# A minibinder against a bacterial nucleotidyltransferase

The binder covered a largely hydrophobic surface of a bacterial nucleotidyltransferase: one helix, the loop leading into it, and a neighboring stretch of chain, with basic side chains along one edge. All structures and outcomes here were computed, and none came from a measurement.

Target sequence: MRKQEALTLLANHQNTLKNFGVKSLMIFGSVARDEAHINSDVDLLVEFDRPVGLFTFVRLKRYLEEILERSVDLGTPDSLKLDLREPVFQEAIRAF

Starting binder, 64 residues: MLYLLPAEFAEVERQLGPEDADLRDQLRALRALFPEPGADSEAGNRLMIERATAILDAIDRKNQ

This is the structural model for those sequences.
Amino acid sequence: MRKQEALTLLANHQNTLKNFGVKSLMIFGSVARDEAHINSDVDLLVEFDRPVGLFTFVRLKRYLEEILERSVDLGTPDSLKLDLREPVFQEAIRAF
Amino acid sequence: MLYLLPAEFAEVERQLGPEDADLRDQLRALRALFPEPGADSEAGNRLMIERATAILDAIDRKNQ
């Protein structure tokens, strides 16, 4: 999946994503570097505007996989190990 | 961070009927994993996501 294709899809669905409690969504990893293969997972970081439970998180992941037609690795900034946070944030690209 | 929100578990449980004893047991087992703060390893989080996904998939299949 190309970086610009992913960004466009996520931005087009941002109203629905905000209903899940999503404040912001960023792409990182191979898609952000335009190095992804046709079936590569899409690495996403999500920031929520409120506490979100396990089932809402899973429903969000399933929705993202549906619109991207790819497996999604969905995490939050807090879930990143401390030594990975700065490199990931430097390459991350904000979808909205 | 993955959270236990009792209202979400209650909402999922309300979708289960008397015929769904296996899914109810799976939901209870998943809820029991949450009393352990700080045991949130990557493997533990992946397991919780897998089990929650399986429960939601099964509910979707029964409601088709």

On the target, the P51–G53 loop led into a helix displaying nonpolar L54, F55, F57 and V58, followed by basic R59, K61 and R62. Each design was made from, and ranked against, the best one so far, called the template.

## Design 1: R46E

Binder R46, on helix 3, had no stable contact with the target. The predicted effect of R46E on binding was neutral. The glutamate made no lasting contact either, which probably explains why reversing the charge mattered little. The template was kept.

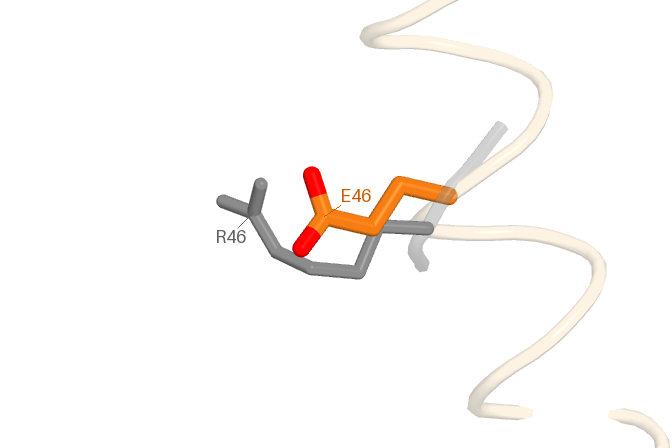
R46E, with the old side chain gray and the new one orange; target residues, blue in other close-ups, are too distant to appear. Only one of the repeated predictions is pictured each time, with dashes for its possible hydrogen bonds; the text counts only contacts that most of the models share.

## Design 2: L5E+A52S+L56T

Binder loop residue L5 lay against target G53. On helix 3, A52 touched target L54 and F55, and L56 touched F55, V58 and R59. Together, the mutations yielded a far looser predicted binder. No reliable bound arrangement emerged. Making these nonpolar positions polar plausibly undermined the hydrophobic interface, though no single mutation could be blamed.

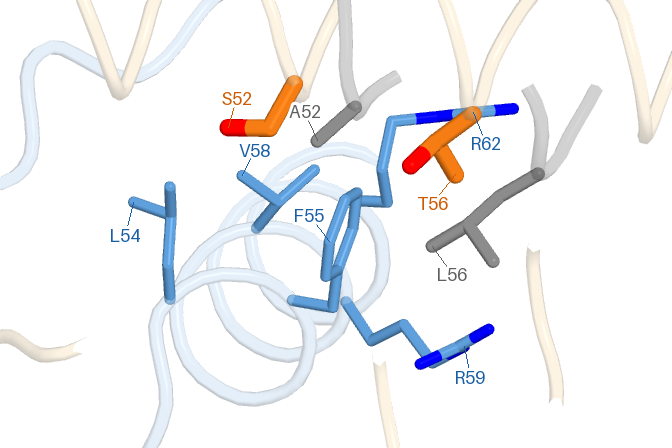
L56T and A52S, with target L54, F55, V58, R59 and R62.

## Design 3: F9S+L27P+A52I

Binder F9, L27 and A52, one from each helix, converged on target F55, with A52 also meeting L54. The combination was a large setback for predicted binding. The binder could not be placed with confidence. Loss of an aromatic ring, a proline within helix 2 and added bulk at position 52 could each have contributed.

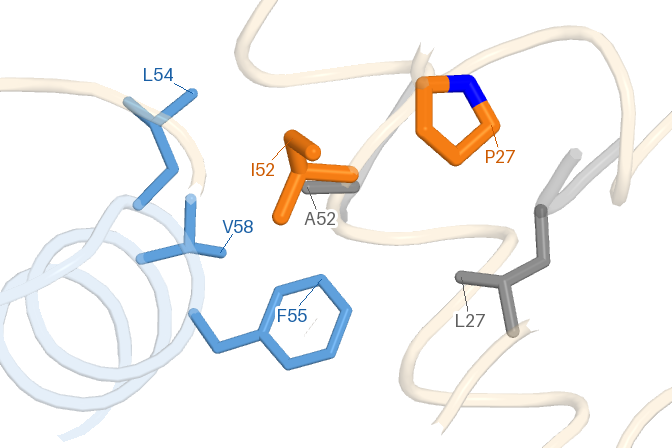
A52I and L27P, with target L54, F55 and V58.

## Design 4: M1R+L5W+L56E

Binder M1 grazed target V52 and T76, L5 met G53, and L56 covered F55, V58 and R59. This variant came out as likely looser than the template. R1 brushed V52, W5 spread over P51–G53, and E56 formed a salt bridge with R59 and met F55 and R62, but lost V58. A charge beside the hydrophobic patch may have cost more than the new contacts repaid.

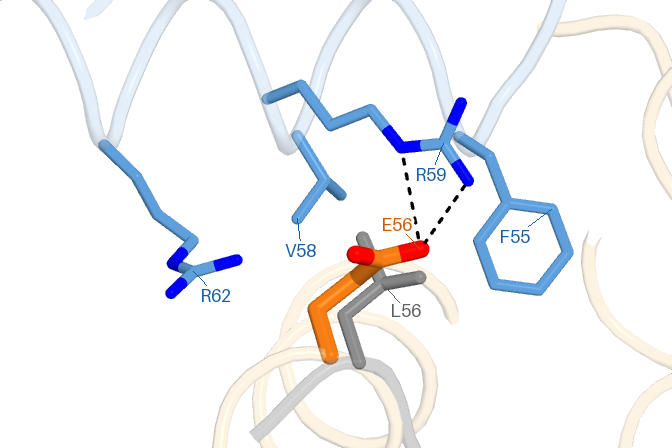
L56E, with target F55, V58, R59 and R62.

## Design 5: T53E

Binder T53, on helix 3, made marginal contact with target V58. The computed effect on binding was neutral. E53 rested against V58 and formed a salt bridge with K61, while binder Y3 gained a backbone hydrogen bond to target V52. Exposed ion pairs often barely repay the cost of shedding water, which may have applied here. The mutation was not retained.

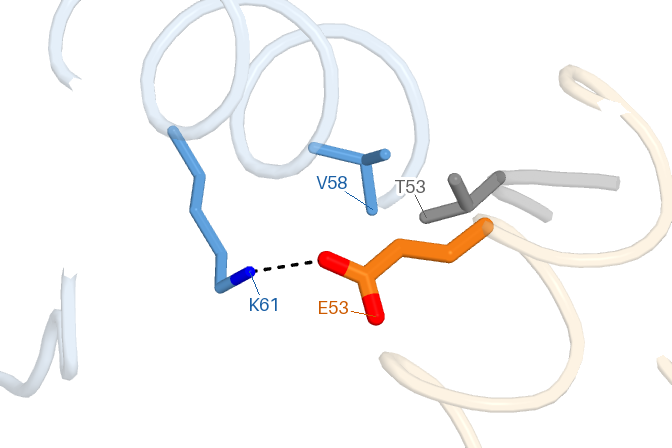
T53E, with target V58 and K61.

## Design 6: N45R

Binder N45, on helix 3, had no persistent partner on the target. N45R yielded a tighter predicted binder and became the template. The arginine lightly touched target F57, G75, T76 and S79. Its length probably let it reach a surface that asparagine could not.

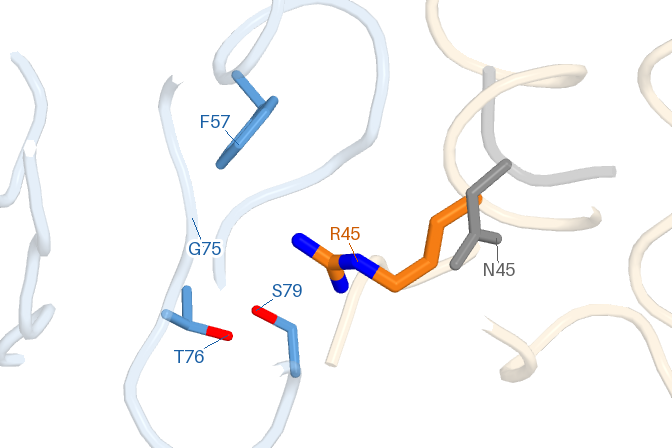
N45R, with target F57, G75, T76 and S79.

## Design 7: E11A+R45M+D60T

Binder E11 (helix 1) and D60 (helix 3) formed salt bridges with target R59 and R62, respectively, while R45 skimmed F57, G75, T76 and S79. These mutations were a setback for modelled binding. Both bridges disappeared, T60 only grazed R62, and M45 kept just a faint contact with S79. The cost of losing the acids could not be separated from that of losing the arginine.

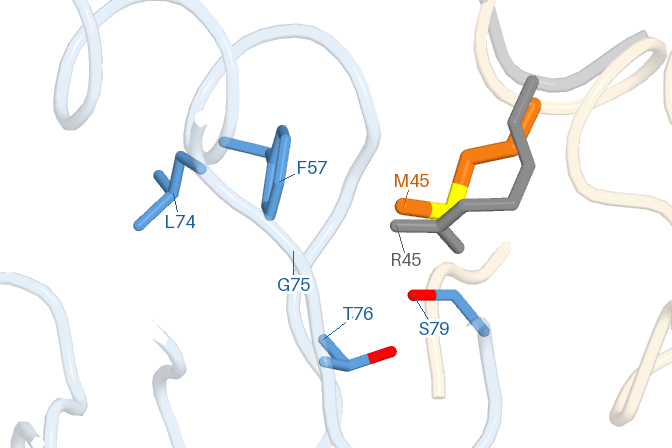
R45M, with target F57, L74, G75, T76 and S79.

## Design 8: F34I

Binder F34, in the loop after helix 2, leaned on target L54. The variant ranked as likely tighter than the template, and F34I was carried forward with N45R. I34 made only slight contact with L54, while binder E8 gained a hydrogen bond to the target G53 backbone. The smaller side chain may have let neighboring residues settle more favorably.

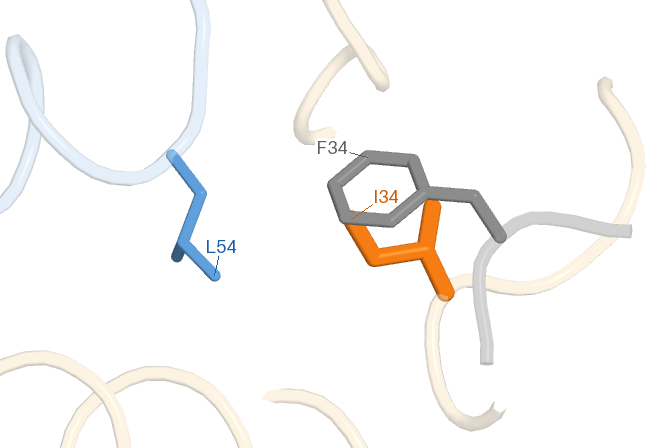
F34I, with target L54.

## Design 9: L30F

Binder L30, on helix 2, sat against target L54 and F55. The predicted effect was strongly unfavorable for binding. F30 kept both partners and binder T53 met target V58, but L5 lost target V52 and E8 lost its bond to G53. The ring probably overfilled the space and shifted the binder.

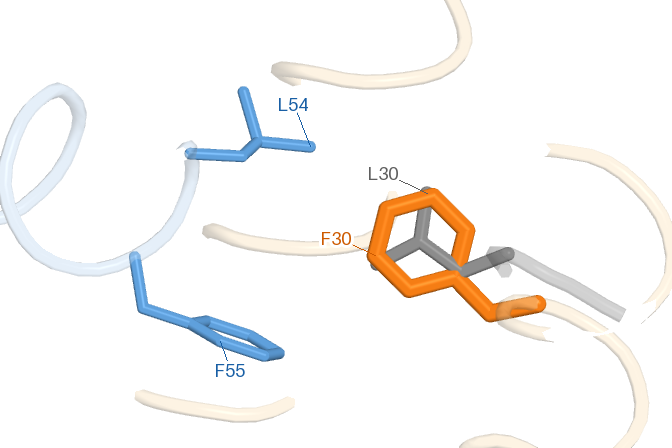
L30F, with target L54 and F55.

## Design 10: A52I

The methyl group of binder A52 faced target L54 and F55. On its own, A52I yielded a looser predicted binder. Both I52 and binder I49 reached target V58, but Y3, L5 and E8 lost contacts with the target's P51–G53 loop. The branched side chain seemed to act as a wedge.

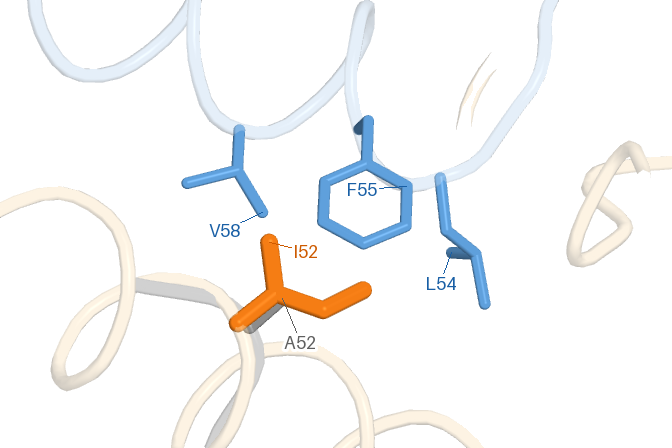
A52I, with target L54, F55 and V58.

## Design 11: L56R

Binder L56 lay across target F55, V58 and R59. Introducing arginine was a large setback for computed binding. That packing vanished, R56 sat near the likewise positive target R62, and binder E8 lost its bond to G53. Repulsion and lost hydrophobic contact probably outweighed a new salt bridge between binder E42 and target K81.

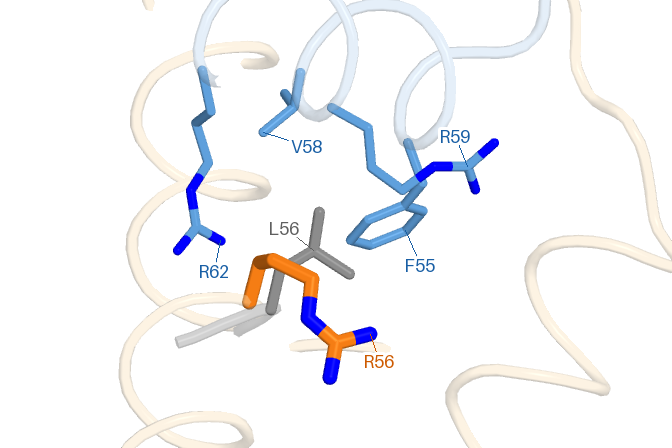
L56R, with target F55, V58, R59 and R62.

## Design 12: M48K

Binder M48, on helix 3, contacted target L54. The M48K variant was likely a looser binder than the template. K48 still lay against L54, so the contacts did not explain the result. Partly burying a charge was one possible cost.

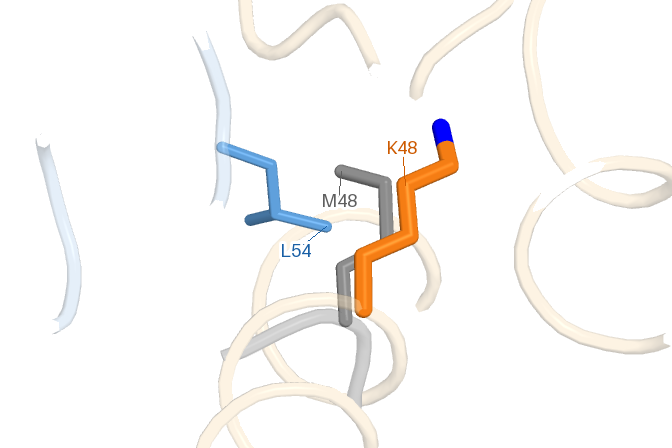
M48K, with target L54.

## Design 13: L5S+E8S+L30A

Binder L5 touched target V52 and G53, and L30 touched L54 and F55. E8, on helix 1, lay against G53 and F55 and hydrogen-bonded to the G53–T56 backbone and the T56 side chain. The modelled effect was highly unfavorable for binding.

S5 and A30 lost steady contact, and S8 kept none of the hydrogen bonds. New contacts from binder Y3 to target V52 and binder I55 to target F55 did not compensate. Glutamate suits the free backbone NH groups at the start of a helix, so losing this cap probably hurt, although its share was not isolated.

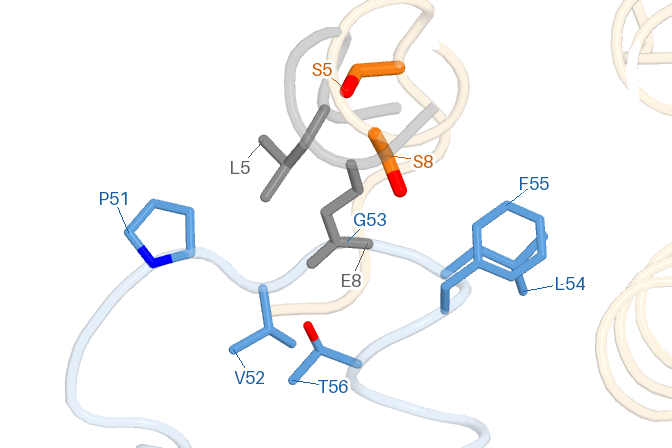
E8S and L5S, with target P51 through T56.

## Design 14: M1Q

The binder's N-terminal M1 brushed target T76 and D78. M1Q yielded a binder predicted to be about equivalent to the template, which was kept. Q1 made a backbone hydrogen bond to D78, perhaps worth little at a mobile chain end.

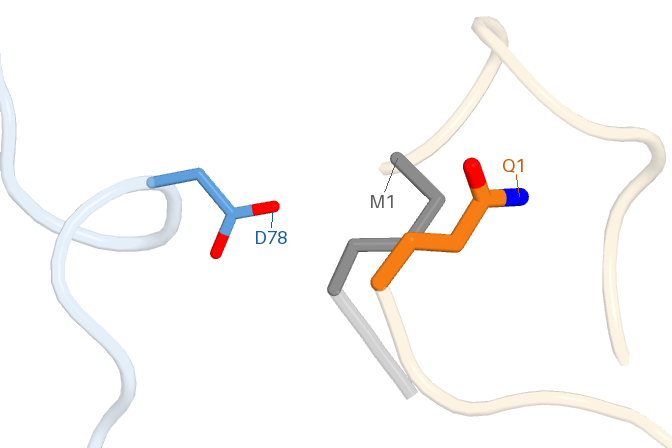
M1Q, with target D78.

## Design 15: L56F

Binder L56 was seated among target F55, V58 and R59. Phenylalanine here was a setback for predicted binding. F56 kept those partners and added R62, and binder A52 reached target V58. The added contacts did not account for the decline; a rigid ring may simply have fitted less well than leucine.

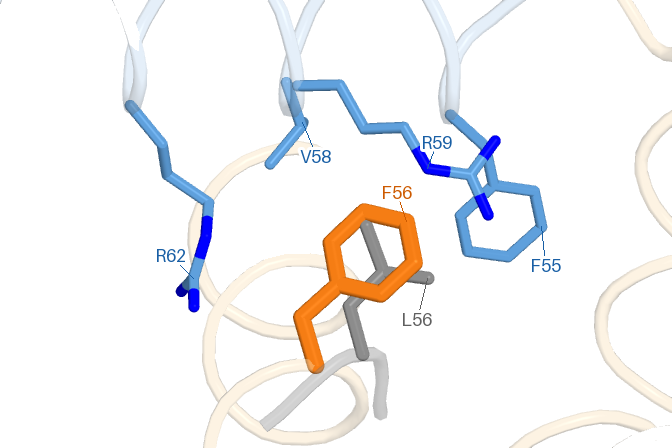
L56F, with target F55, V58, R59 and R62.

## Design 16: M1S+L2F+D57Q

Binder M1 grazed target T76 and D78, loop residue L2 touched L54 and F57, and D57 on helix 3 formed a salt bridge with R62. The variant ranked as likely tighter, and all three mutations joined the template. S1 made a backbone hydrogen bond to T76, F2 lay against L54 and F57, and Q57 only skimmed R62. Aromatic packing by F2 may have helped, but the gain belonged to the set.

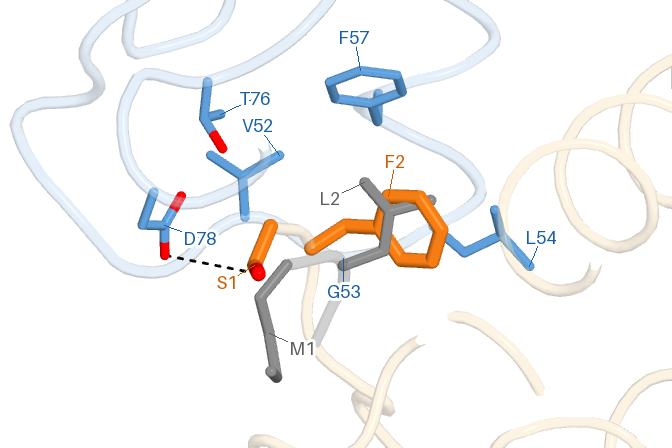
L2F and M1S, with target V52, G53, L54, F57, T76 and D78.

## Design 17: A52L

In this template, binder A52 touched target L54, F55 and V58. The expected effect of A52L on binding was strongly unfavorable. L52 kept those partners, and binder L4 and I49 gained target F55 and V58, respectively. However, L5 and E8 lost their packing against the target loop. As with isoleucine, extra bulk probably levered the binder out of position.

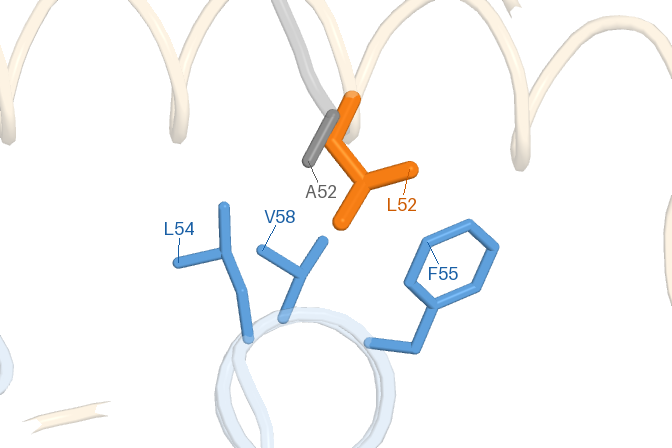
A52L, with target L54, F55 and V58.

## Design 18: L5D

Binder L5 rested on target V52 and G53. L5D yielded a binder modelled as on par with the template and was not adopted. D5 had no lasting contact, while binder Y3 picked up packing against V52, possibly offsetting the loss.

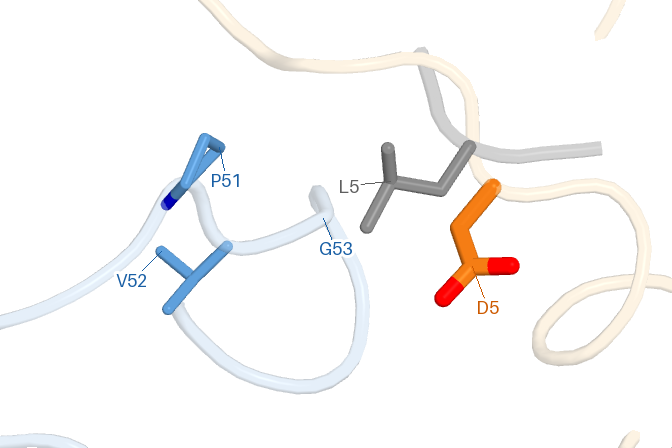
L5D, with target P51, V52 and G53.

## The resulting binder

The best overall was design 16, carrying M1S+L2F+F34I+N45R+D57Q. It ranked far above the start in predicted binding, with a confidently modelled interface.

Final sequence: SFYLLPAEFAEVERQLGPEDADLRDQLRALRALIPEPGADSEAGRRLMIERATAILQAIDRKNQ

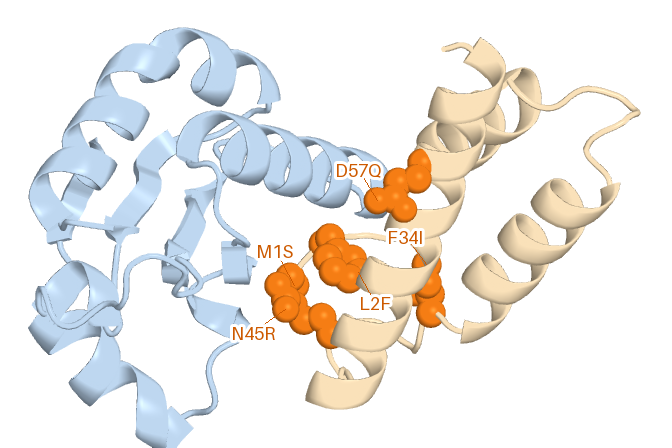
The final complex, with the target pale blue, the binder pale orange and side chains that differ from the start as orange spheres.

## What the predictions favored

The predictions favored a closely fitted nonpolar surface around target L54, F55, F57 and V58, built from binder F2, F9, V12, L27, L30, M48, I49, A52 and L56. Size mattered: alanine was preferred over larger residues at 52, leucine over phenylalanine at 30 and 56, and isoleucine over phenylalanine at nearby 34.

Around that core, the favored design used E8 to cap the target helix and the Y3 backbone to pair with target V52 and L54. Its long R45 lay against target F57 and hydrogen-bonded to the L74 backbone. Acidic E11 and D60 faced target R59 and R62, although their individual value was not established. Binder positions 1, 5, 46 and 53 tolerated polar or acidic replacements.

The changes to avoid, by these predictions, were added bulk at binder 30, 52 or 56, charge at 48 or 56, and stripping several core contacts at once. An extra contact or salt bridge did not reliably improve predicted binding, especially when the binder also lost contact with the loop leading into the target helix.